User: The target is a nuclear receptor domain-containing protein from Vespinae wasps, possibly just one domain of it, and the binder is a nanobody.

Target sequence: MGTGDRLLDILCGVCGDRSSGKHYGIYSCDGCSGFFKRSIHNHREYTCKAQGALKGRCPIDKTHRNQCRACRLAKCFKVKMNKEEEKVD

Starting nanobody: QVQLQESGGGLVQPGGSLRLSCAASGSIASINMLGWYRQPPGKQREWVATILGRSPRIYADSVKGRFAISRDNAKNTVYLQMNDLKPEDTAVYYCNAQDLYLDSWGQGTQVTVSS

Backbone model:
């Protein structure tokens, strides 16, 4: 990956993967925007299985974002993903 | 700033139920992360449940299916319905409100589950 590619990357506000554009009001990858969409449409309830200090605080990055759906969804709301802002630039 | 005050704690036998309330000093309608934490005796505070926006809810695995979080924006109140209580649920329970730069906590309410 060249230096020029890095300068052009807009990162997903949820997990830090490459963004595919604005979704739900923030730059996000297709994985996180799709996850948010499914979660709010299906009224999902998720559990966090982490123990100890990580309970409710699982790391959310490209390699770990699928390990805890509860923490991934919490991160989506923390960075202000919003159902009412589903627009394409 | 929002101020939070928990109530509804007490002594209950195993298998019993309690409903905790968290009254806010102002509107919670725009707050997207409202939750409950607990601190068992001699342990660190741990997360229990969060309601995200109006609808999605997330829970710690240890309380899944037994606890239910809800909010009533007209009353500026967050609730935690606790069913099938177990001795390991004994803790001080804290209400929390989070926004991008807001992290407000209540003073806590004691829940004791003992036969």
């Amino acid at each position: 990956m060249g230096t020029g590619d890095r300068l052009l990357d807009i990162l997903c506000g949820v997990c830090g993967d490459r963004s595919s554009g604005k979704h739900y009001g923030i730059y996000s990858c297709d994985g996180c925007s799709g996850f948010f969409k499914r979660s709010i449409h299906n009224h999902r309830e998720y559990t966090c299985k982490a123990q100890g200090a990580l309970k409710g605080r699982c790391p959310i990055d490209k390699t770990h974002r699928n390990q805890c759906r509860a923490c991934r969804l919490a991160k989506c709301f923390k960075v202000k993903m919003n159902k009412e802002e589903e627009k394409v630039d | 700033q929002v101020q939070l005050q928990e109530s509804g704690g007490g002594l209950v036998q195993p298998g019993g139920s309690l409903r905790l309330s968290c009254a806010a000093s102002g509107s919670i309608a725009s707050i997207n992360m409202l939750g409950w934490y607990r601190q068992p005796p001699g342990k660190q505070r741990e997360w229990v449940a969060t309601i995200l926006g109006r609808s999605p809810r997330i829970y710690a695995d240890s309380v899944k299916g037994r606890f239910a979080i809800s909010r009533d924006n007209a009353k500026n109140t967050v609730y935690l319905q606790m069913n099938d209580l177990k001795p390991e649920d004994t803790a001080v329970y804290y209400c929390n409100a989070q926004d991008l730069y807001l992290d407000s906590w209540g003073q806590g309410t004691q829940v004791t589950v003992s036969s």

What is the site like?

Reply: All structures and outcomes here are computed predictions, untested by experiment. Numbering runs sequentially along each chain, without an antibody scheme.

The site combines a strand, target Glu45 to Cys48, with a helical surface carrying Ala70, Leu73, Ala74, Phe77 and Lys78. The nanobody's CDR2 pairs with the strand through backbone hydrogen bonds and lays side chains against the helix, which CDR1 also touches. Nearby target lysines form salt bridges. Each trial is compared with the incumbent, the best design so far.

User: What does Gly53Arg do in the nanobody's CDR2?

Reply: It is predicted to be strongly deleterious. Gly53 only grazes target Phe77, and with arginine the complex has no reliable placement. The loop may need glycine's small size or backbone freedom.

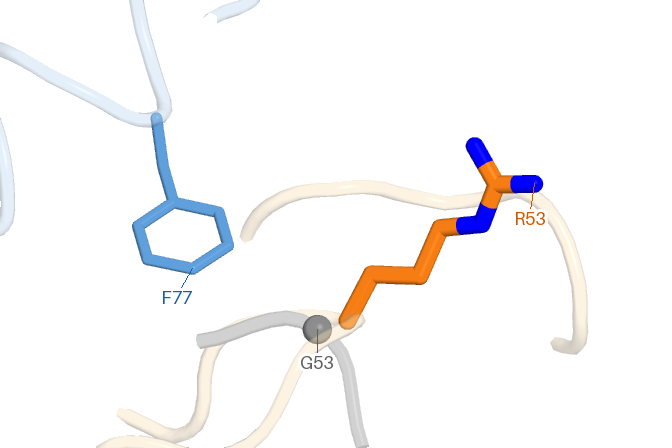
Gly53Arg overlaid on the incumbent's pose near target Phe77, with the old side chain gray, the new one orange and target residues blue. Only one of the repeated predictions is pictured each time, with dashes for its possible hydrogen bonds; the text follows the consensus of the predictions, so the two can differ.

User: And Met33Gln, in CDR1?

Reply: This variant is expected to be a much weaker binder. Met33 rests against target Lys78, whereas glutamine leaves the docking uncertain. A polar amide may be a poor partner for the hydrocarbon stretch of that lysine.

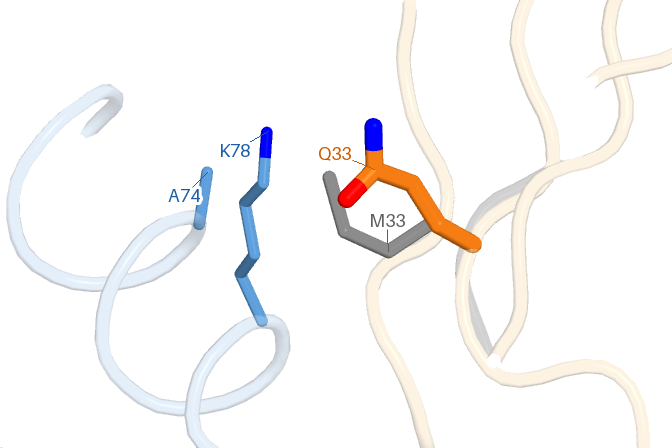
Met33Gln overlaid on the incumbent's pose, with target Ala74 and Lys78.

User: How does Pro56Arg fare in CDR2?

Reply: The prediction is that it is severely damaging. Pro56 sits against target Leu73 and Phe77, and no dependable pose emerges with arginine. The mutation probably both loosens the loop and brings charge onto a hydrophobic patch.

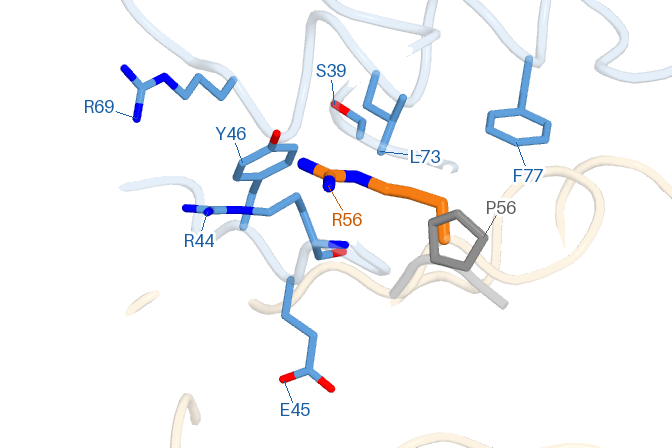
Pro56Arg overlaid on the incumbent's pose, with target residues including Tyr46, Leu73 and Phe77.

User: What about Ile58Phe, further along that loop?

Reply: A far weaker binder is expected. Ile58 nestles against target Tyr46 and Ala70, where strand meets helix. The phenylalanine variant cannot be placed with confidence, suggesting that a ring fits this space poorly.

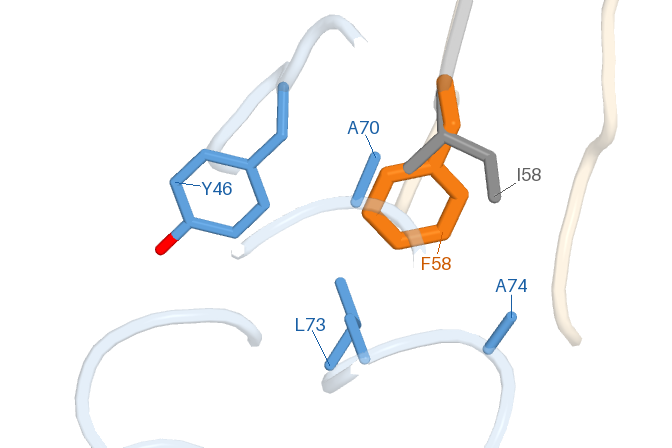
Ile58Phe overlaid on the incumbent's pose, with target Tyr46, Ala70, Leu73 and Ala74.

User: What happens with its neighbour, Arg57Tyr?

Reply: That is predicted to be highly deleterious. Arg57 lies against target Glu45 and hydrogen-bonds to Tyr46, backbone to backbone. Tyrosine gives no trustworthy pose. It could in principle keep the backbone bond, so arginine's flexibility or its positive charge near Glu45 may matter.

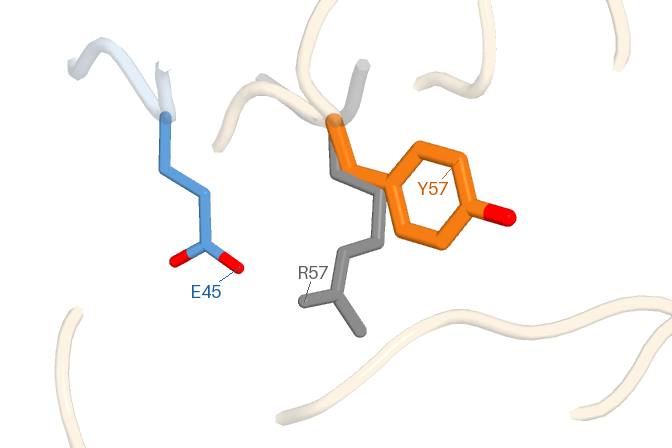
Arg57Tyr overlaid on the incumbent's pose, with target Glu45.

User: And Ile58Val?

Reply: Valine is predicted to be damaging, though less so than phenylalanine. Isoleucine's fit against target Tyr46 and Ala70 again gives way to uncertain docking. With both smaller and larger side chains losing ground, this space seems closely matched to isoleucine.

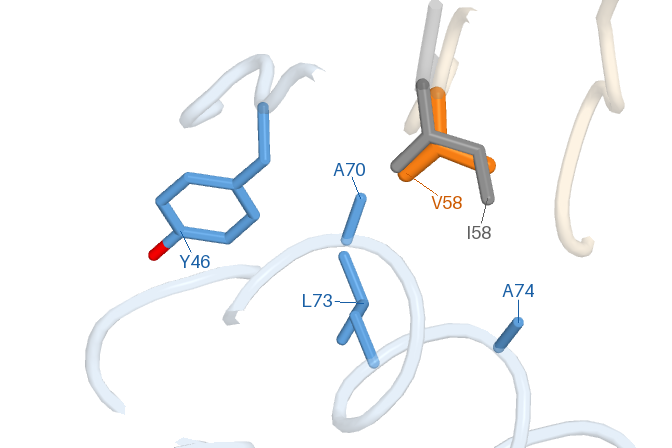
Ile58Val with target Tyr46, Ala70, Leu73 and Ala74.

User: How does Gly53Asn compare?

Reply: It is expected to bind far more weakly. Glycine's light touch on target Phe77 is replaced by no settled pose. Asparagine is smaller than arginine and uncharged, so even a modest side chain may crowd or reshape this turn.

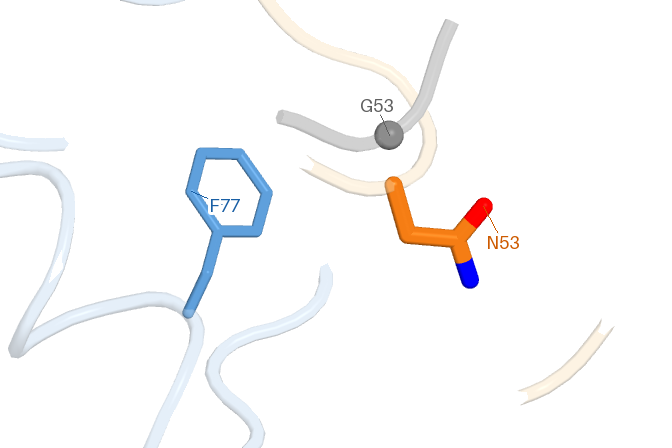
Gly53Asn with target Phe77.

User: What does Leu52Tyr do in CDR2?

Reply: The mutation is predicted to be very damaging. Leu52 fits against target Leu73, Ala74 and Phe77, while the tyrosine variant has no reliable position. Its long, hydroxyl-tipped ring presumably mismatches this nonpolar surface.

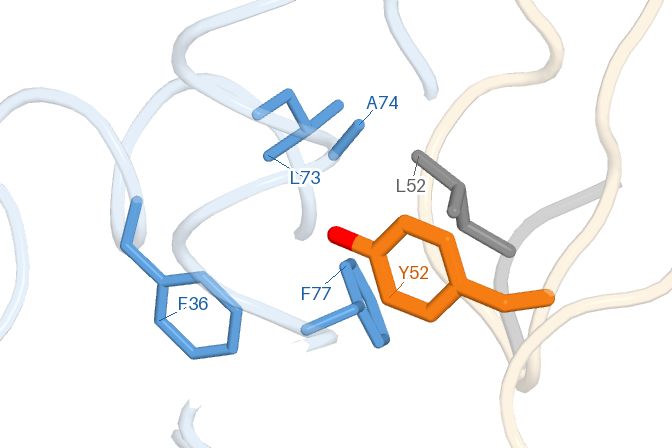
Leu52Tyr overlaid on the incumbent's pose, with target Phe36, Leu73, Ala74 and Phe77.

User: And Met33Trp?

Reply: A strongly deleterious effect is predicted. Methionine lies along target Lys78, but tryptophan leaves the complex unresolved. Considering glutamine too, hydrophobicity alone seems insufficient, and a slender shape may also count.

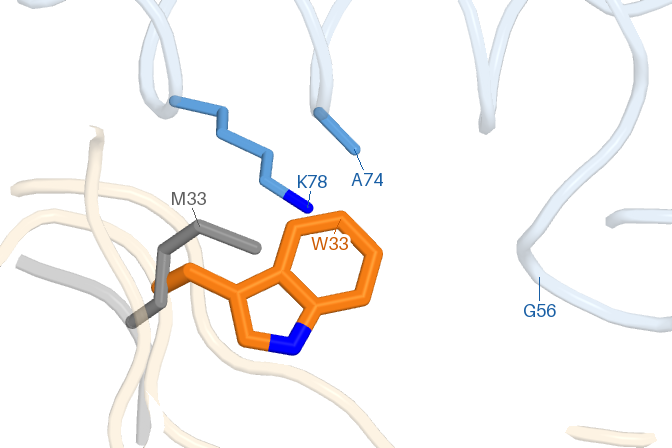
Met33Trp with target Gly56, Ala74 and Lys78.

User: What about Arg54Asp, in CDR2?

Reply: It is predicted to be beneficial. Arg54 has no lasting contact with the target, whereas Asp54 forms a salt bridge with target Lys83. Reversing the charge plausibly turns repulsion into attraction. This variant becomes the incumbent.

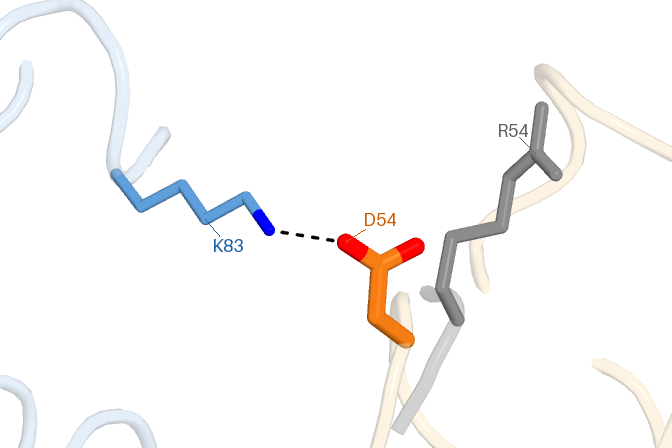
Arg54Asp with target Lys83.

User: How does Met33Leu do on that background?

Reply: It is expected to be a weaker binder. Met33 contacts target Lys78, and leucine reaches Phe77 as well. New hydrogen bonds link nanobody Ser30 to target Lys80, Asn32 to target Phe77, and Tyr37 to target Arg57. However, nanobody Glu46 and Asp54 lose their salt bridges to Lys55 and Lys83, and Ser55 loses its hydrogen bond to target His43. Those losses may outweigh the gains.

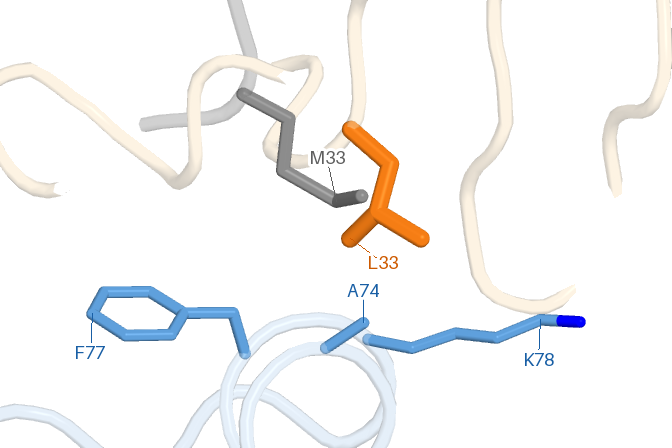
Met33Leu with target Ala74, Phe77 and Lys78.

User: And Tyr59Phe, in CDR2?

Reply: This one is predicted to be advantageous. Both rings lean on target Glu45, and both residues make backbone hydrogen bonds with Tyr46 and Cys48. The hydroxyl appears dispensable, though the unchanged contacts don't explain the gain. Phe59 joins Asp54 in the incumbent.

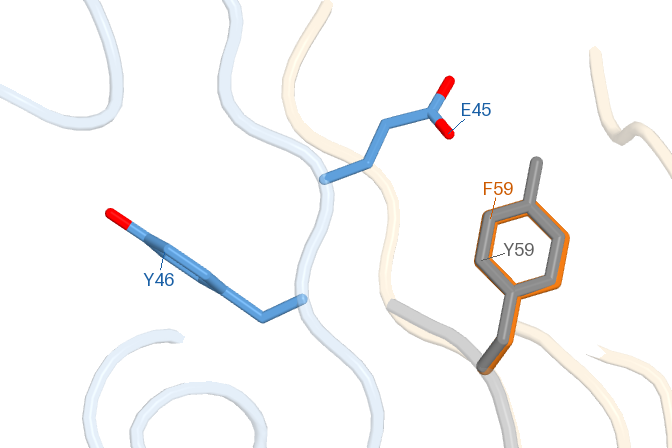
Tyr59Phe with target Glu45 and Tyr46.

User: With Phe59 in place, what does Met33Leu do?

Reply: It is again predicted to be deleterious. Methionine now touches both target Phe77 and Lys78, as does leucine. Nanobody Asn32 gains a hydrogen bond to the Phe77 backbone, but CDR2 loses contacts: Ser55's packing with target His43, Pro56's with Ile40, and Arg57's backbone bond to Arg44. Branching at position 33 may shift how the nanobody sits.

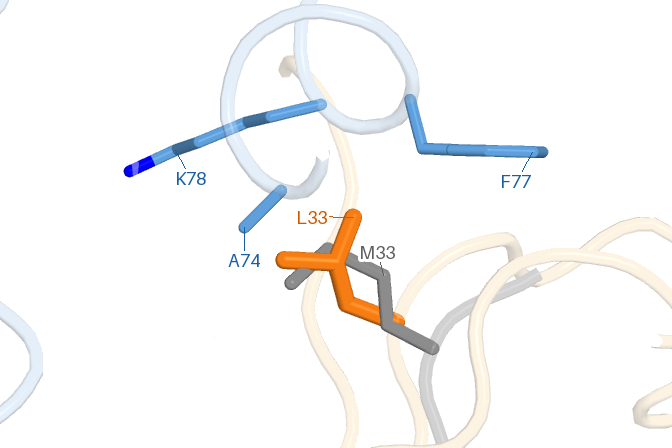
Met33Leu with target Ala74, Phe77 and Lys78.

User: What about Ser55Asp, in CDR2?

Reply: Much weaker binding is expected. Ser55 hydrogen-bonds to target His43 and rests against it, while aspartate yields no credible pose. A larger, charged group may be hard to accommodate so close to the hydrophobic patch.

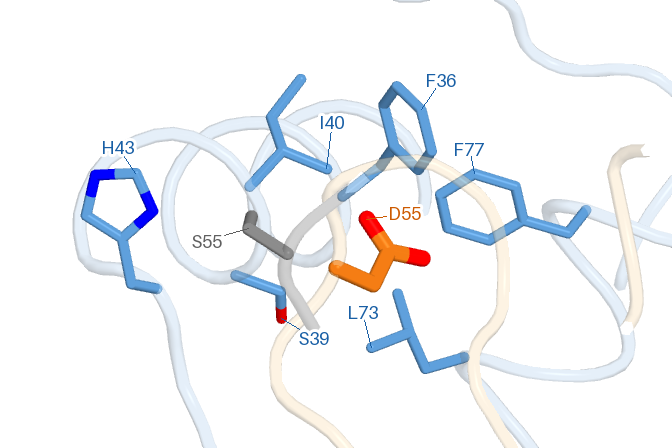
Ser55Asp overlaid on the incumbent's pose, with target residues including Ile40, His43, Leu73 and Phe77.

User: And Asp54Asn?

Reply: The change is predicted to be damaging. The salt bridge to target Lys83 disappears, and asparagine finds no stable partner. Nanobody Ser55 also stops packing against target His43, and Arg57 loses its backbone bond to Arg44. Since asparagine resembles aspartate in shape, the negative charge itself seems valuable.

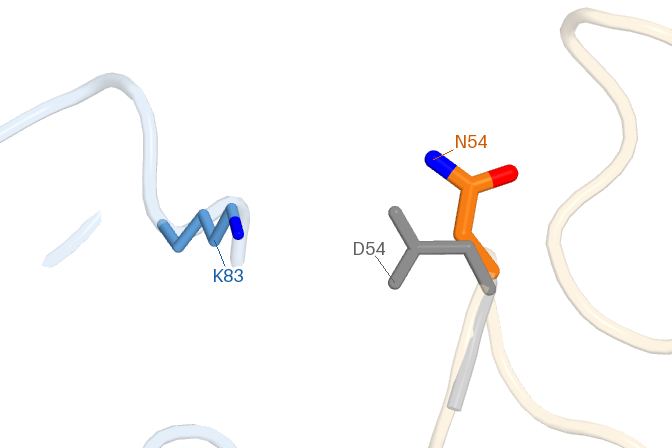
Asp54Asn with target Lys83.

User: How does Asn32Lys fare in CDR1?

Reply: It is expected to be a stronger binder. Asparagine and lysine both lie against target Phe77. Lysine's longer hydrocarbon chain might cover the ring better, but the contacts show no clear cause. Lys32 is carried forward with Asp54 and Phe59.

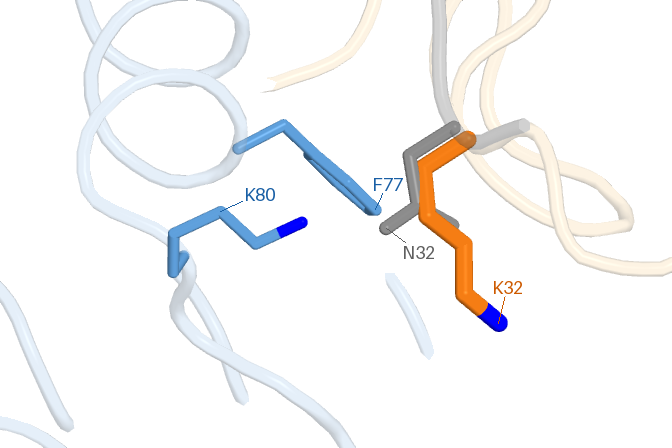
Asn32Lys with target Phe77 and Lys80.

User: What does Gln98Glu do in CDR3?

Reply: It is predicted to be neutral. Either residue only brushes target Lys78, and no salt bridge forms, so the charge is probably too loosely placed to help. The incumbent keeps Gln98.

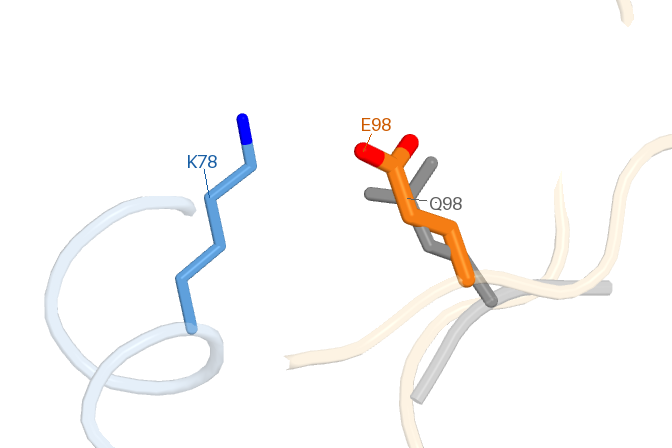
Gln98Glu with target Lys78.

User: And Met33Leu alongside Lys32?

Reply: The prediction is once more a weaker binder. Leucine keeps methionine's contacts with target Phe77 and Lys78, and nothing changes elsewhere to explain the drop. Across these backgrounds, the preference may come down to methionine's unbranched, flexible shape.

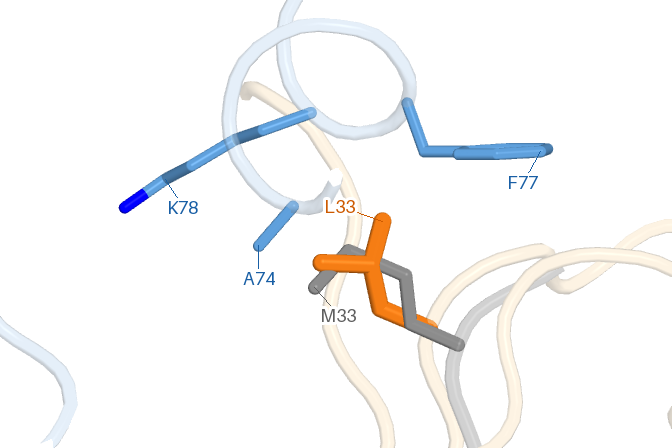
Met33Leu with target Ala74, Phe77 and Lys78.

User: What about Leu52Met?

Reply: It is predicted to be strongly deleterious. Methionine retains leucine's contacts with target Leu73, Ala74 and Phe77, but nanobody Pro56 loses touch with Leu73. Together with the tyrosine result, this suggests that leucine's compact shape both fits the helix and helps seat the loop.

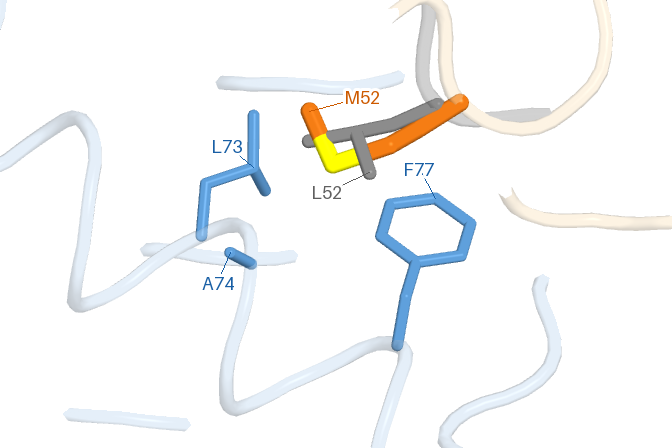
Leu52Met with target Leu73, Ala74 and Phe77.

User: Which design is best overall?

Reply: The one carrying Asn32Lys, Arg54Asp and Tyr59Phe. It is expected to be a much stronger binder than the starting nanobody, and its interface is predicted with confidence.

Final nanobody: QVQLQESGGGLVQPGGSLRLSCAASGSIASIKMLGWYRQPPGKQREWVATILGDSPRIFADSVKGRFAISRDNAKNTVYLQMNDLKPEDTAVYYCNAQDLYLDSWGQGTQVTVSS

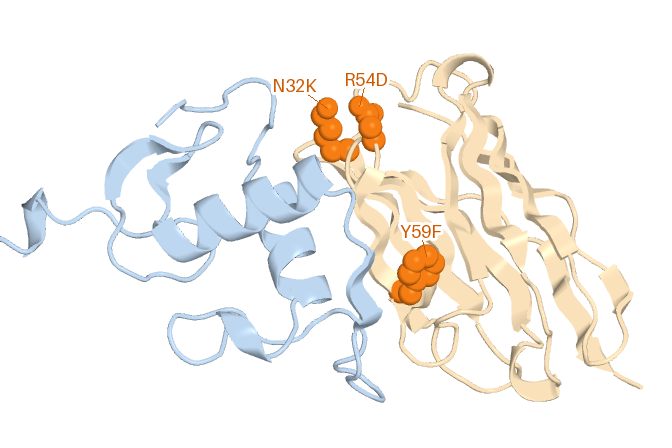
The final complex, with the target pale blue, the nanobody pale orange and side chains that differ from the start as orange spheres.

User: So what does this target want from a binder?

Reply: The predictions favor a closely fitted CDR2. Nanobody Arg57 and Phe59 pair through their backbones with target Arg44, Tyr46 and Cys48, and both side chains rest on Glu45. Arginine is preferred to tyrosine at 57, and phenylalanine to tyrosine at 59.

Against the helical surface, they favor specific nonpolar shapes: Leu52 on target Leu73, Ala74 and Phe77, Pro56 on Ile40 and Leu73, and Ile58 on Tyr46 and Ala70. The turn does best with Gly53 and with a small, polar Ser55 beside target His43. CDR1 contributes Lys32 against target Phe77 and an unbranched Met33 against Phe77 and Lys78.

Around the edge, they favor acids that reach a target lysine, as Asp54 reaches Lys83. Nanobody Glu46, Asp61 and Asp99 likewise pair with target Lys55, Lys49 and Lys80, while framework Trp47 covers target Cys48, Lys55 and Gly56, though no trial varies these positions.

The predictions argue against aromatic rings at nanobody positions 33, 52 and 58, added side chains at 53, and the charged replacements tried at 55 and 56. Extra negative charge is not favored everywhere, as position 98 also shows, and even conservative swaps such as Met33Leu, Leu52Met and Ile58Val are expected to weaken binding.